# Side-chain substitutions in a nanobody against an AsnC family regulator

The starting design was a 118-residue nanobody modelled against an AsnC family transcriptional regulator from Pararhodobacter oceanensis. It sat across a target helix, with CDR2 reaching a nearby strand.

Target sequence: MQCVFVQFRCTPGKTYEVATAIYDREIVSELFSTSGDWDLIAKVYIPDDADVGHYLSENLFDVPHISRTLTTMTYKAF

Starting nanobody: QVQLVESGGGLVQPGGSLRLSCVDSRSISDKYVNNWYRQAPGKERELVAALIGRTLIIYADSVKGRFTISRDNAKNTVYLQMRDLKPEDTAVYYCNLYPPGRRSDAPWGQGTQVTVSS

Predicted structure:
Amino acid sequence: MQCVFVQFRCTPGKTYEVATAIYDREIVSELFSTSGDWDLIAKVYIPDDADVGHYLSENLFDVPHISRTLTTMTYKAF
Amino acid sequence: QVQLVESGGGLVQPGGSLRLSCVDSRSISDKYVNNWYRQAPGKERELVAALIGRTLIIYADSVKGRFTISRDNAKNTVYLQMRDLKPEDTAVYYCNLYPPGRRSDAPWGQGTQVTVSS
């Protein structure tokens, strides 16, 4: 499994709708609200044989009311 | 048959506090989406607070800093602690709890009335 972090900016007033829709996809291991320029951050495990960009686009980014995303790749944990 | 029972409502003066409870006949867990909604007469039901999974908490802007959602899995109970209550908080409060992917199956209880007036 690959581990990535995805930050989301949501349409104003739509953070709950985005968060519950993301959470219901059951591919997010942890989901947090954040302050600042982003609204949510998710920890996502992705199959090793999947292309990260395509996997996220097909399984996560089609949720309505997402205005921006930022995906951060990780290295092996200590 | 799942039953949700809200309780803890009542009549309170402005600036007062109440703690609402939502007891679910199912065993609730760290994976549940736990919601409190409210509906004032003639208005649509609106989200007040949500505890999504283990750590994600979302509050309506109108209640931030005054309300706190929490969960006690051992008691199968979700709480809404309300402080600094205002007349505009007057409504029937409903809880709505579901495991991920089961939002459409989630039952509604009868609600508990909160009335804030001098």

Numbering is sequential along each chain, not an antibody scheme, and residues are the binder's unless labelled as the target's. Asn35, Tyr37, Leu47, Ala50, Ile52 and Ile58 surrounded target Tyr16, while Val33, Ile52 and Pro100 lay against target Tyr23. All structures and binding outcomes here were computed, and none was measured.

## 1. p.Val33Phe, p.Leu56Pro and p.Tyr98Ser

Val33 touched target Tyr23, Leu56 rested on the target strand, and Tyr98 grazed the helix. With these substitutions, the binder was predicted to grip far worse. No reliable pose emerged. Proline may have disturbed the backbone beside the strand, but its effect was not isolated.

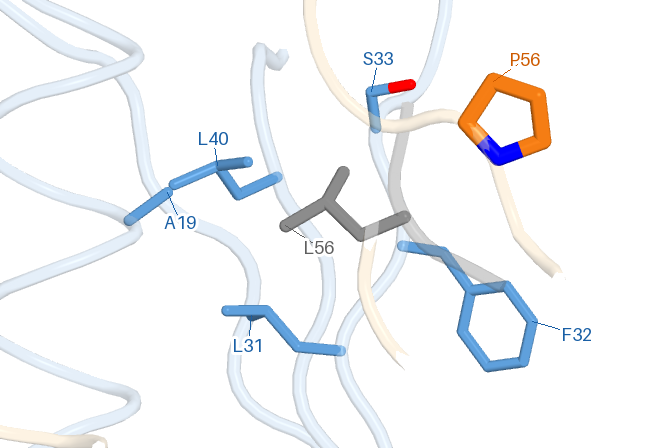
The p.Leu56Pro variant overlaid on the earlier pose near target Leu31, Phe32 and Ser33, with the old side chain gray, the new orange and target residues blue. Dashes in these pictures mark polar contacts in a single prediction; some don't hold up in repeat predictions, and the text doesn't count them.

## 2. p.Asn35Leu

Asn35 in CDR1 lay against target Tyr16 and hydrogen-bonded to it. The predicted effect of leucine was weaker binding. The pose was uncertain, but leucine's side chain cannot hydrogen-bond, which probably mattered. The starting design remained the baseline.

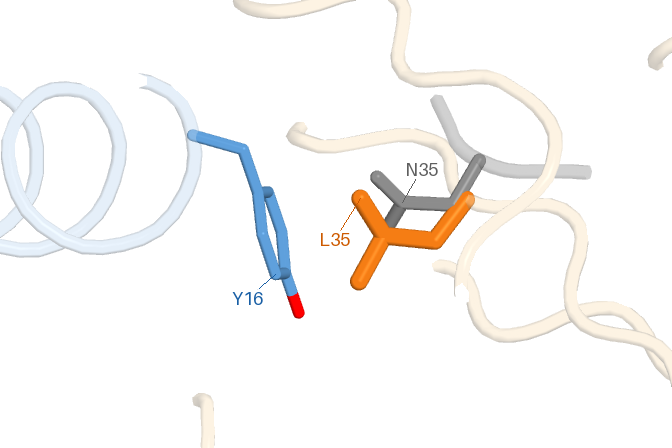
The p.Asn35Leu substitution beside target Tyr16.

## 3. p.Leu56Ala

Leu56 in CDR2 contacted target Leu31, Phe32, Ser33 and Leu40. The alanine variant was predicted to bind more strongly than the baseline, and replaced it.

Ala56 still touched target Leu31 and Phe32 and added a backbone-to-backbone hydrogen bond with that leucine. Ile52 traded contact with target Tyr16 for target Ala19. The smaller side chain probably let CDR2 approach closely enough to pair with the strand.

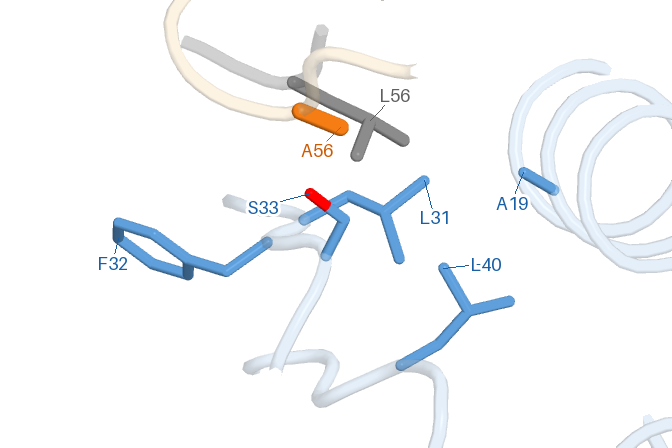
The p.Leu56Ala substitution with target Leu31, Phe32, Ser33 and Leu40.

## 4. p.Tyr98Arg

Tyr98 in CDR3, which only brushed target Tyr16, Thr20 and Asp24, became arginine. The computed outcome was a large decline in binding, so the baseline stood. The variant had no dependable pose, and tyrosine's faint contacts do not explain the loss.

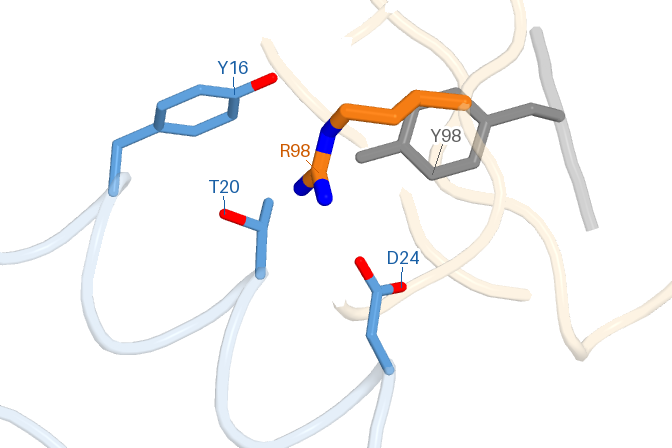
The p.Tyr98Arg variant overlaid on the earlier pose near target Tyr16, Thr20 and Asp24.

## 5. p.Gly53Asp, p.Ala56Leu and p.Gly101Ser

Gly53 grazed target Tyr23, while the backbones of Ala56 and Gly101 bonded to target Leu31 and Asp24, respectively. In the model, these substitutions left the binder far worse at binding. It could not be placed reliably. Restoring leucine may have undone the strand pairing, and either glycine may have been needed for a tight turn.

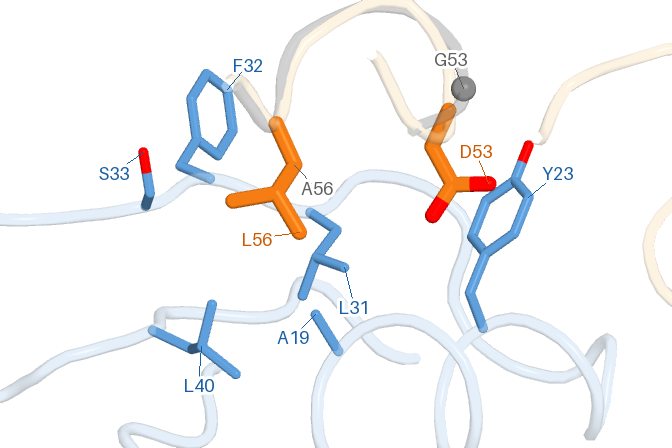
The p.Ala56Leu and p.Gly53Asp substitutions overlaid on the earlier pose near target Tyr23, Leu31 and Phe32.

## 6. p.Pro100Lys

Pro100 in CDR3 rested against target Tyr23 and Glu26. The lysine variant was a keeper, predicted to bind better, and became the baseline.

Lys100 kept the contact with target Tyr23 and hydrogen-bonded to the backbone of target Tyr23, Arg25 and Val28. Carbonyls exposed at a helix's end suit a lysine amine, which plausibly outweighed losing Lys31's backbone bond to target Tyr23.

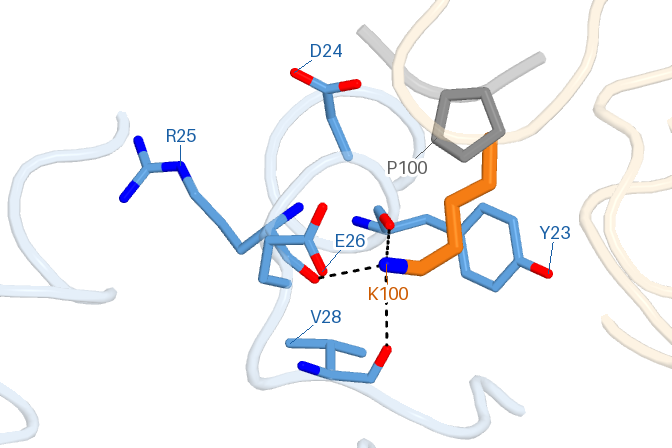
The p.Pro100Lys substitution with target Tyr23, Arg25, Glu26 and Val28.

## 7. p.Val33Tyr

Val33 in CDR1 sat against target Tyr23. With tyrosine there, the binder was expected to grip far worse, and valine stayed. No trustworthy pose was found, perhaps because the added ring lacked room against the helix.

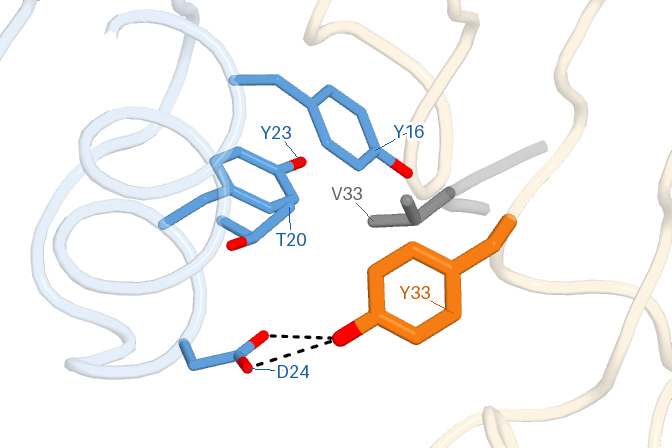
The p.Val33Tyr substitution near target Thr20 and Tyr23.

## 8. p.Asn35Gly

Asn35 offered target Tyr16 both packing and a hydrogen bond. The predicted effect of glycine was much weaker binding, so it was discarded. Gly35 made no lasting contact, and Ile52 lost touch with target Thr20. Together with the leucine result, this suggests that the site needs asparagine's polar group.

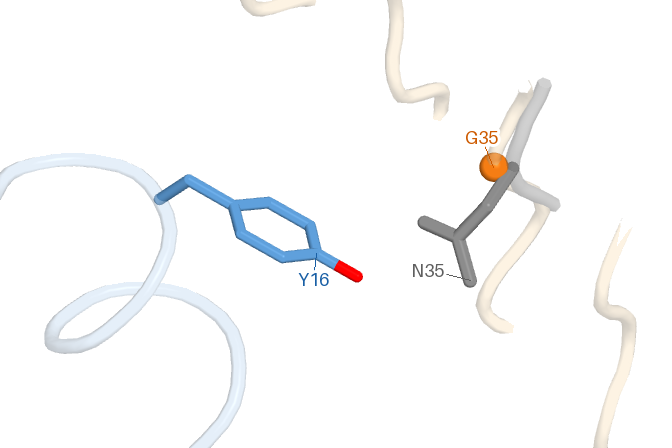
The p.Asn35Gly substitution beside target Tyr16.

## 9. p.Asn34Asp, p.Thr55Ser and p.Tyr98Arg

Asn34 had no consistent target contact, Thr55 skimmed target Leu31, Phe32 and Ser33, and Tyr98 grazed target Thr20. The variant was predicted to bind more strongly than the baseline, and all three substitutions were carried forward.

Ser55 lay against target Phe32 and paired backbones with target Ser33, perhaps helped by losing threonine's methyl group. Arg98 formed a salt bridge with target Asp24, while Asp34 stayed off the interface. The same arginine had fared badly in design 4, so its value apparently depended on Lys100, Asp34 or Ser55. No single substitution can take the credit.

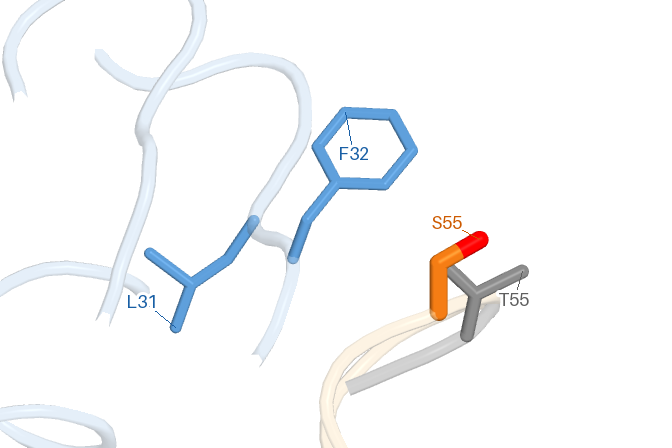
The p.Thr55Ser substitution beside target Leu31 and Phe32.

## 10. p.Tyr32Arg, p.Ala50Ser and p.Ile52Phe

Tyr32 brushed target Tyr23, Ala50 touched target Tyr16, and Ile52 lay across target Ala19, Thr20 and Tyr23. Replacing them brought a steep decline in computed binding, and the baseline held. No convincing pose resulted. Phenylalanine may have crowded the helix, or serine may have put a hydroxyl in a nonpolar spot.

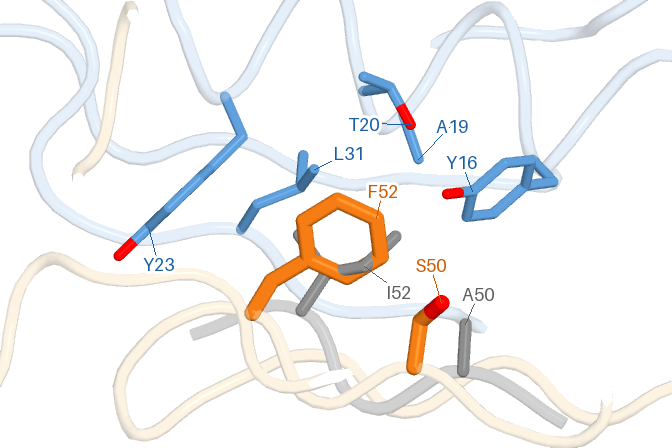
The p.Ile52Phe and p.Ala50Ser substitutions with target Tyr16, Ala19, Thr20 and Tyr23.

## 11. p.Ile58His

Ile58 in CDR2 contacted target Thr15 and Tyr16. In the model, histidine left the binder much worse at binding. His58 kept only the contact with target Tyr16, and framework Tyr37 lost its hydrogen bond to that residue. A flat, polar ring probably filled this space less well than branched isoleucine.

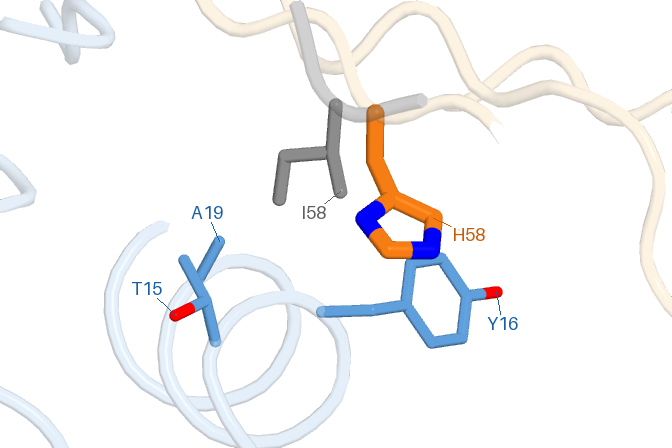
The p.Ile58His substitution with target Thr15, Tyr16 and Ala19.

## 12. p.Asp30Gly

Asp30 in CDR1 scarcely reached target Tyr23. The glycine variant was one to drop, predicted to bind far worse.

Gly30 had no stable contact. Lys31 gained contacts with target Tyr23 and the target Ser29 backbone, and Ile52 with target Tyr16, but Arg54 lost the baseline's salt bridge to target Glu30. Glycine may have loosened CDR1 and shifted the interface indirectly.

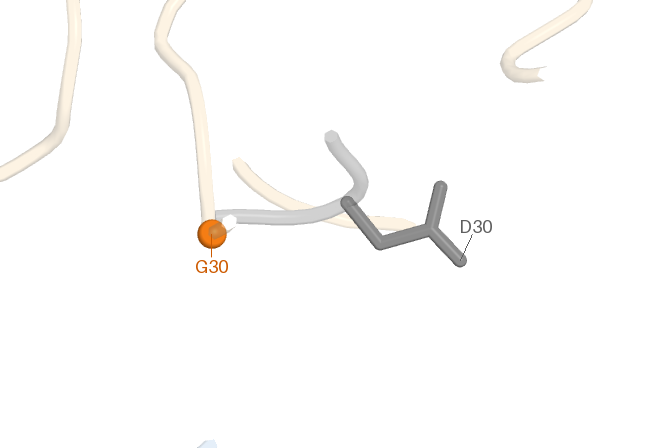
The p.Asp30Gly site with the old binder overlaid on the new pose and no target residue close enough to draw.

## 13. p.Val33Ile

Val33 leaned on target Tyr23. With isoleucine, one carbon larger, the binder was predicted to grip worse.

Ile33 touched target Thr20 and Tyr23, and Lys100 reached target Asp24. However, Arg54's salt bridge to target Glu30 and Lys100's bond to the target Tyr23 backbone disappeared. The added packing apparently did not repay those polar losses.

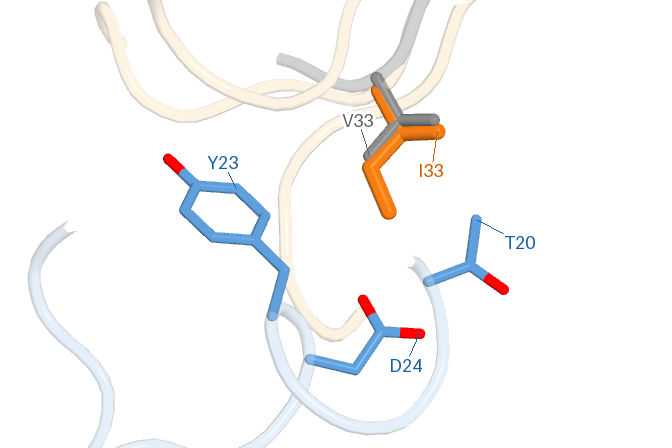
The p.Val33Ile substitution with target Thr20, Tyr23 and Asp24.

## 14. p.Arg98Thr

Arg98 formed a salt bridge with target Asp24. The expected effect of threonine was far weaker binding, so arginine stayed. The pose was unresolved, but short, neutral threonine cannot make that bridge, suggesting that this baseline relied on it.

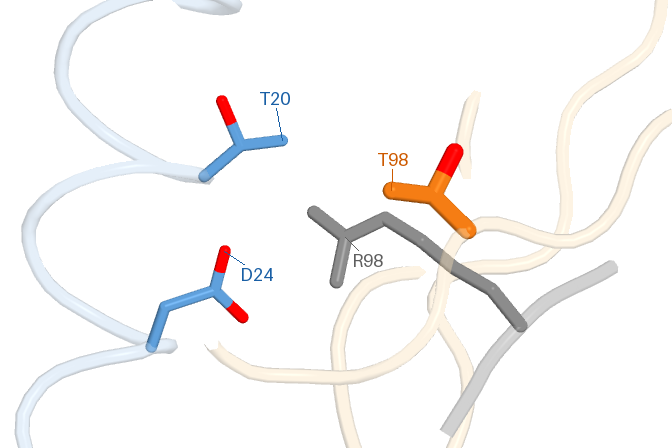
The p.Arg98Thr variant overlaid on the earlier pose near target Thr20 and Asp24.

## 15. p.Val33Tyr

Val33 still contacted target Tyr23 in the baseline from design 9. The tyrosine variant was predicted to bind far less strongly. As in design 7, it lacked a reliable pose, consistent with limited room at this position.

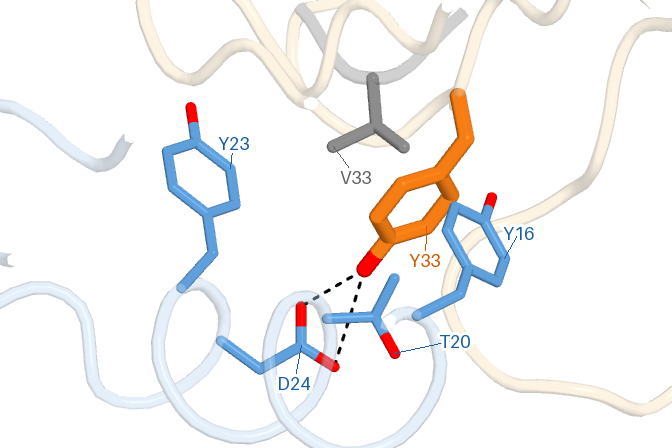
The p.Val33Tyr substitution with target Tyr16, Thr20, Tyr23 and Asp24.

## 16. p.Ile52Tyr, p.Ser55Glu and p.Ile57Leu

Ile52 covered target Ala19, Thr20 and Tyr23, while Ser55 and Ile57 bonded through their backbones to target Ser33. Changing all three produced a large decline in modelled binding. Placement was uncertain, and tyrosine's bulk or glutamate's charge near target Glu30 could each have contributed.

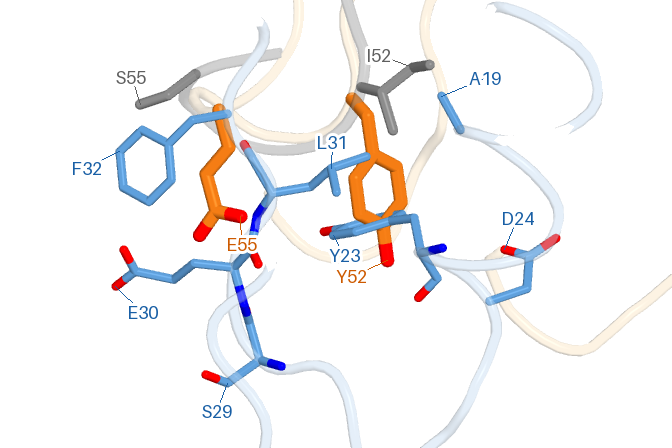
The p.Ile52Tyr and p.Ser55Glu substitutions overlaid on the earlier pose near target Tyr23, Glu30 and Phe32.

## 17. p.Lys100Leu

Lys100 bonded to the backbone of target Tyr23, Arg25 and Val28. In the model, leucine left the binder far worse at binding. No clear pose emerged. Leucine, like the earlier proline, lacks the side-chain amine that probably anchored CDR3 here.

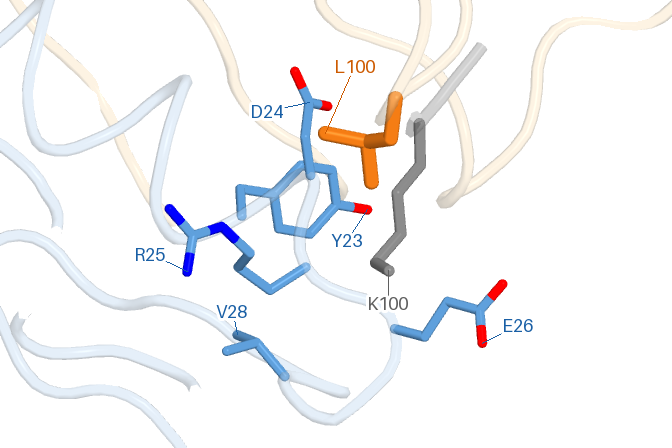
The p.Lys100Leu variant overlaid on the earlier pose near target Tyr23, Arg25 and Val28.

## 18. p.Val33Gly, p.Gly53Ala and p.Ser55Phe

Val33 touched target Tyr23, Gly53 grazed it, and Ser55 engaged target Phe32 and Ser33. This variant was dropped, with far worse predicted binding. Without a dependable pose, lost packing at position 33 and crowding in CDR2 both remained possible causes.

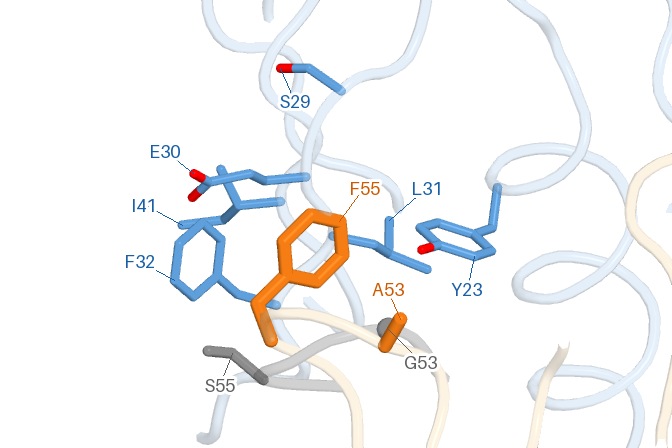
The p.Ser55Phe and p.Gly53Ala substitutions overlaid on the earlier pose near target Tyr23, Glu30 and Phe32.

## What the predictions favor

Design 9 was the best overall, with a confidently modelled interface and far better predicted binding than the start. It carried p.Asn34Asp, p.Thr55Ser, p.Leu56Ala, p.Tyr98Arg and p.Pro100Lys.

Final nanobody: QVQLVESGGGLVQPGGSLRLSCVDSRSISDKYVDNWYRQAPGKERELVAALIGRSAIIYADSVKGRFTISRDNAKNTVYLQMRDLKPEDTAVYYCNLRPKGRRSDAPWGQGTQVTVSS

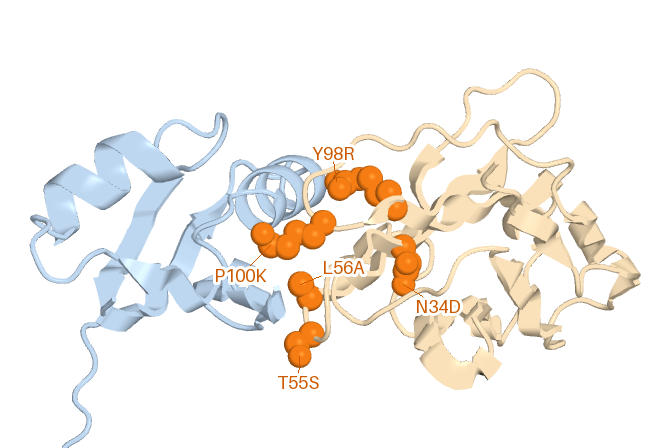
The final complex, with the target pale blue, the binder pale orange and side chains that differ from the start as orange spheres.

Along the helix, the predictions favor Asn35 and Tyr37 hydrogen-bonding to target Tyr16, with nonpolar Leu47, Ala50 and Ile58 around it, and aliphatic Val33 and Ile52 against target Tyr23. At the strand, they favor small residues at 55 and 56, whose backbones, with Ile57's, bond to target Leu31 and Ser33. Positive side chains complete the site: Arg54 at target Glu30, Lys100 at the helix's end and, in the final background, Arg98 at target Asp24.

The predictions argue against enlarging Val33, removing the polar groups at 35, 98 or 100, placing histidine at 58, or putting glycine at 30. Aromatic residues at 52 and 55 also look risky, although they were tried only alongside other substitutions.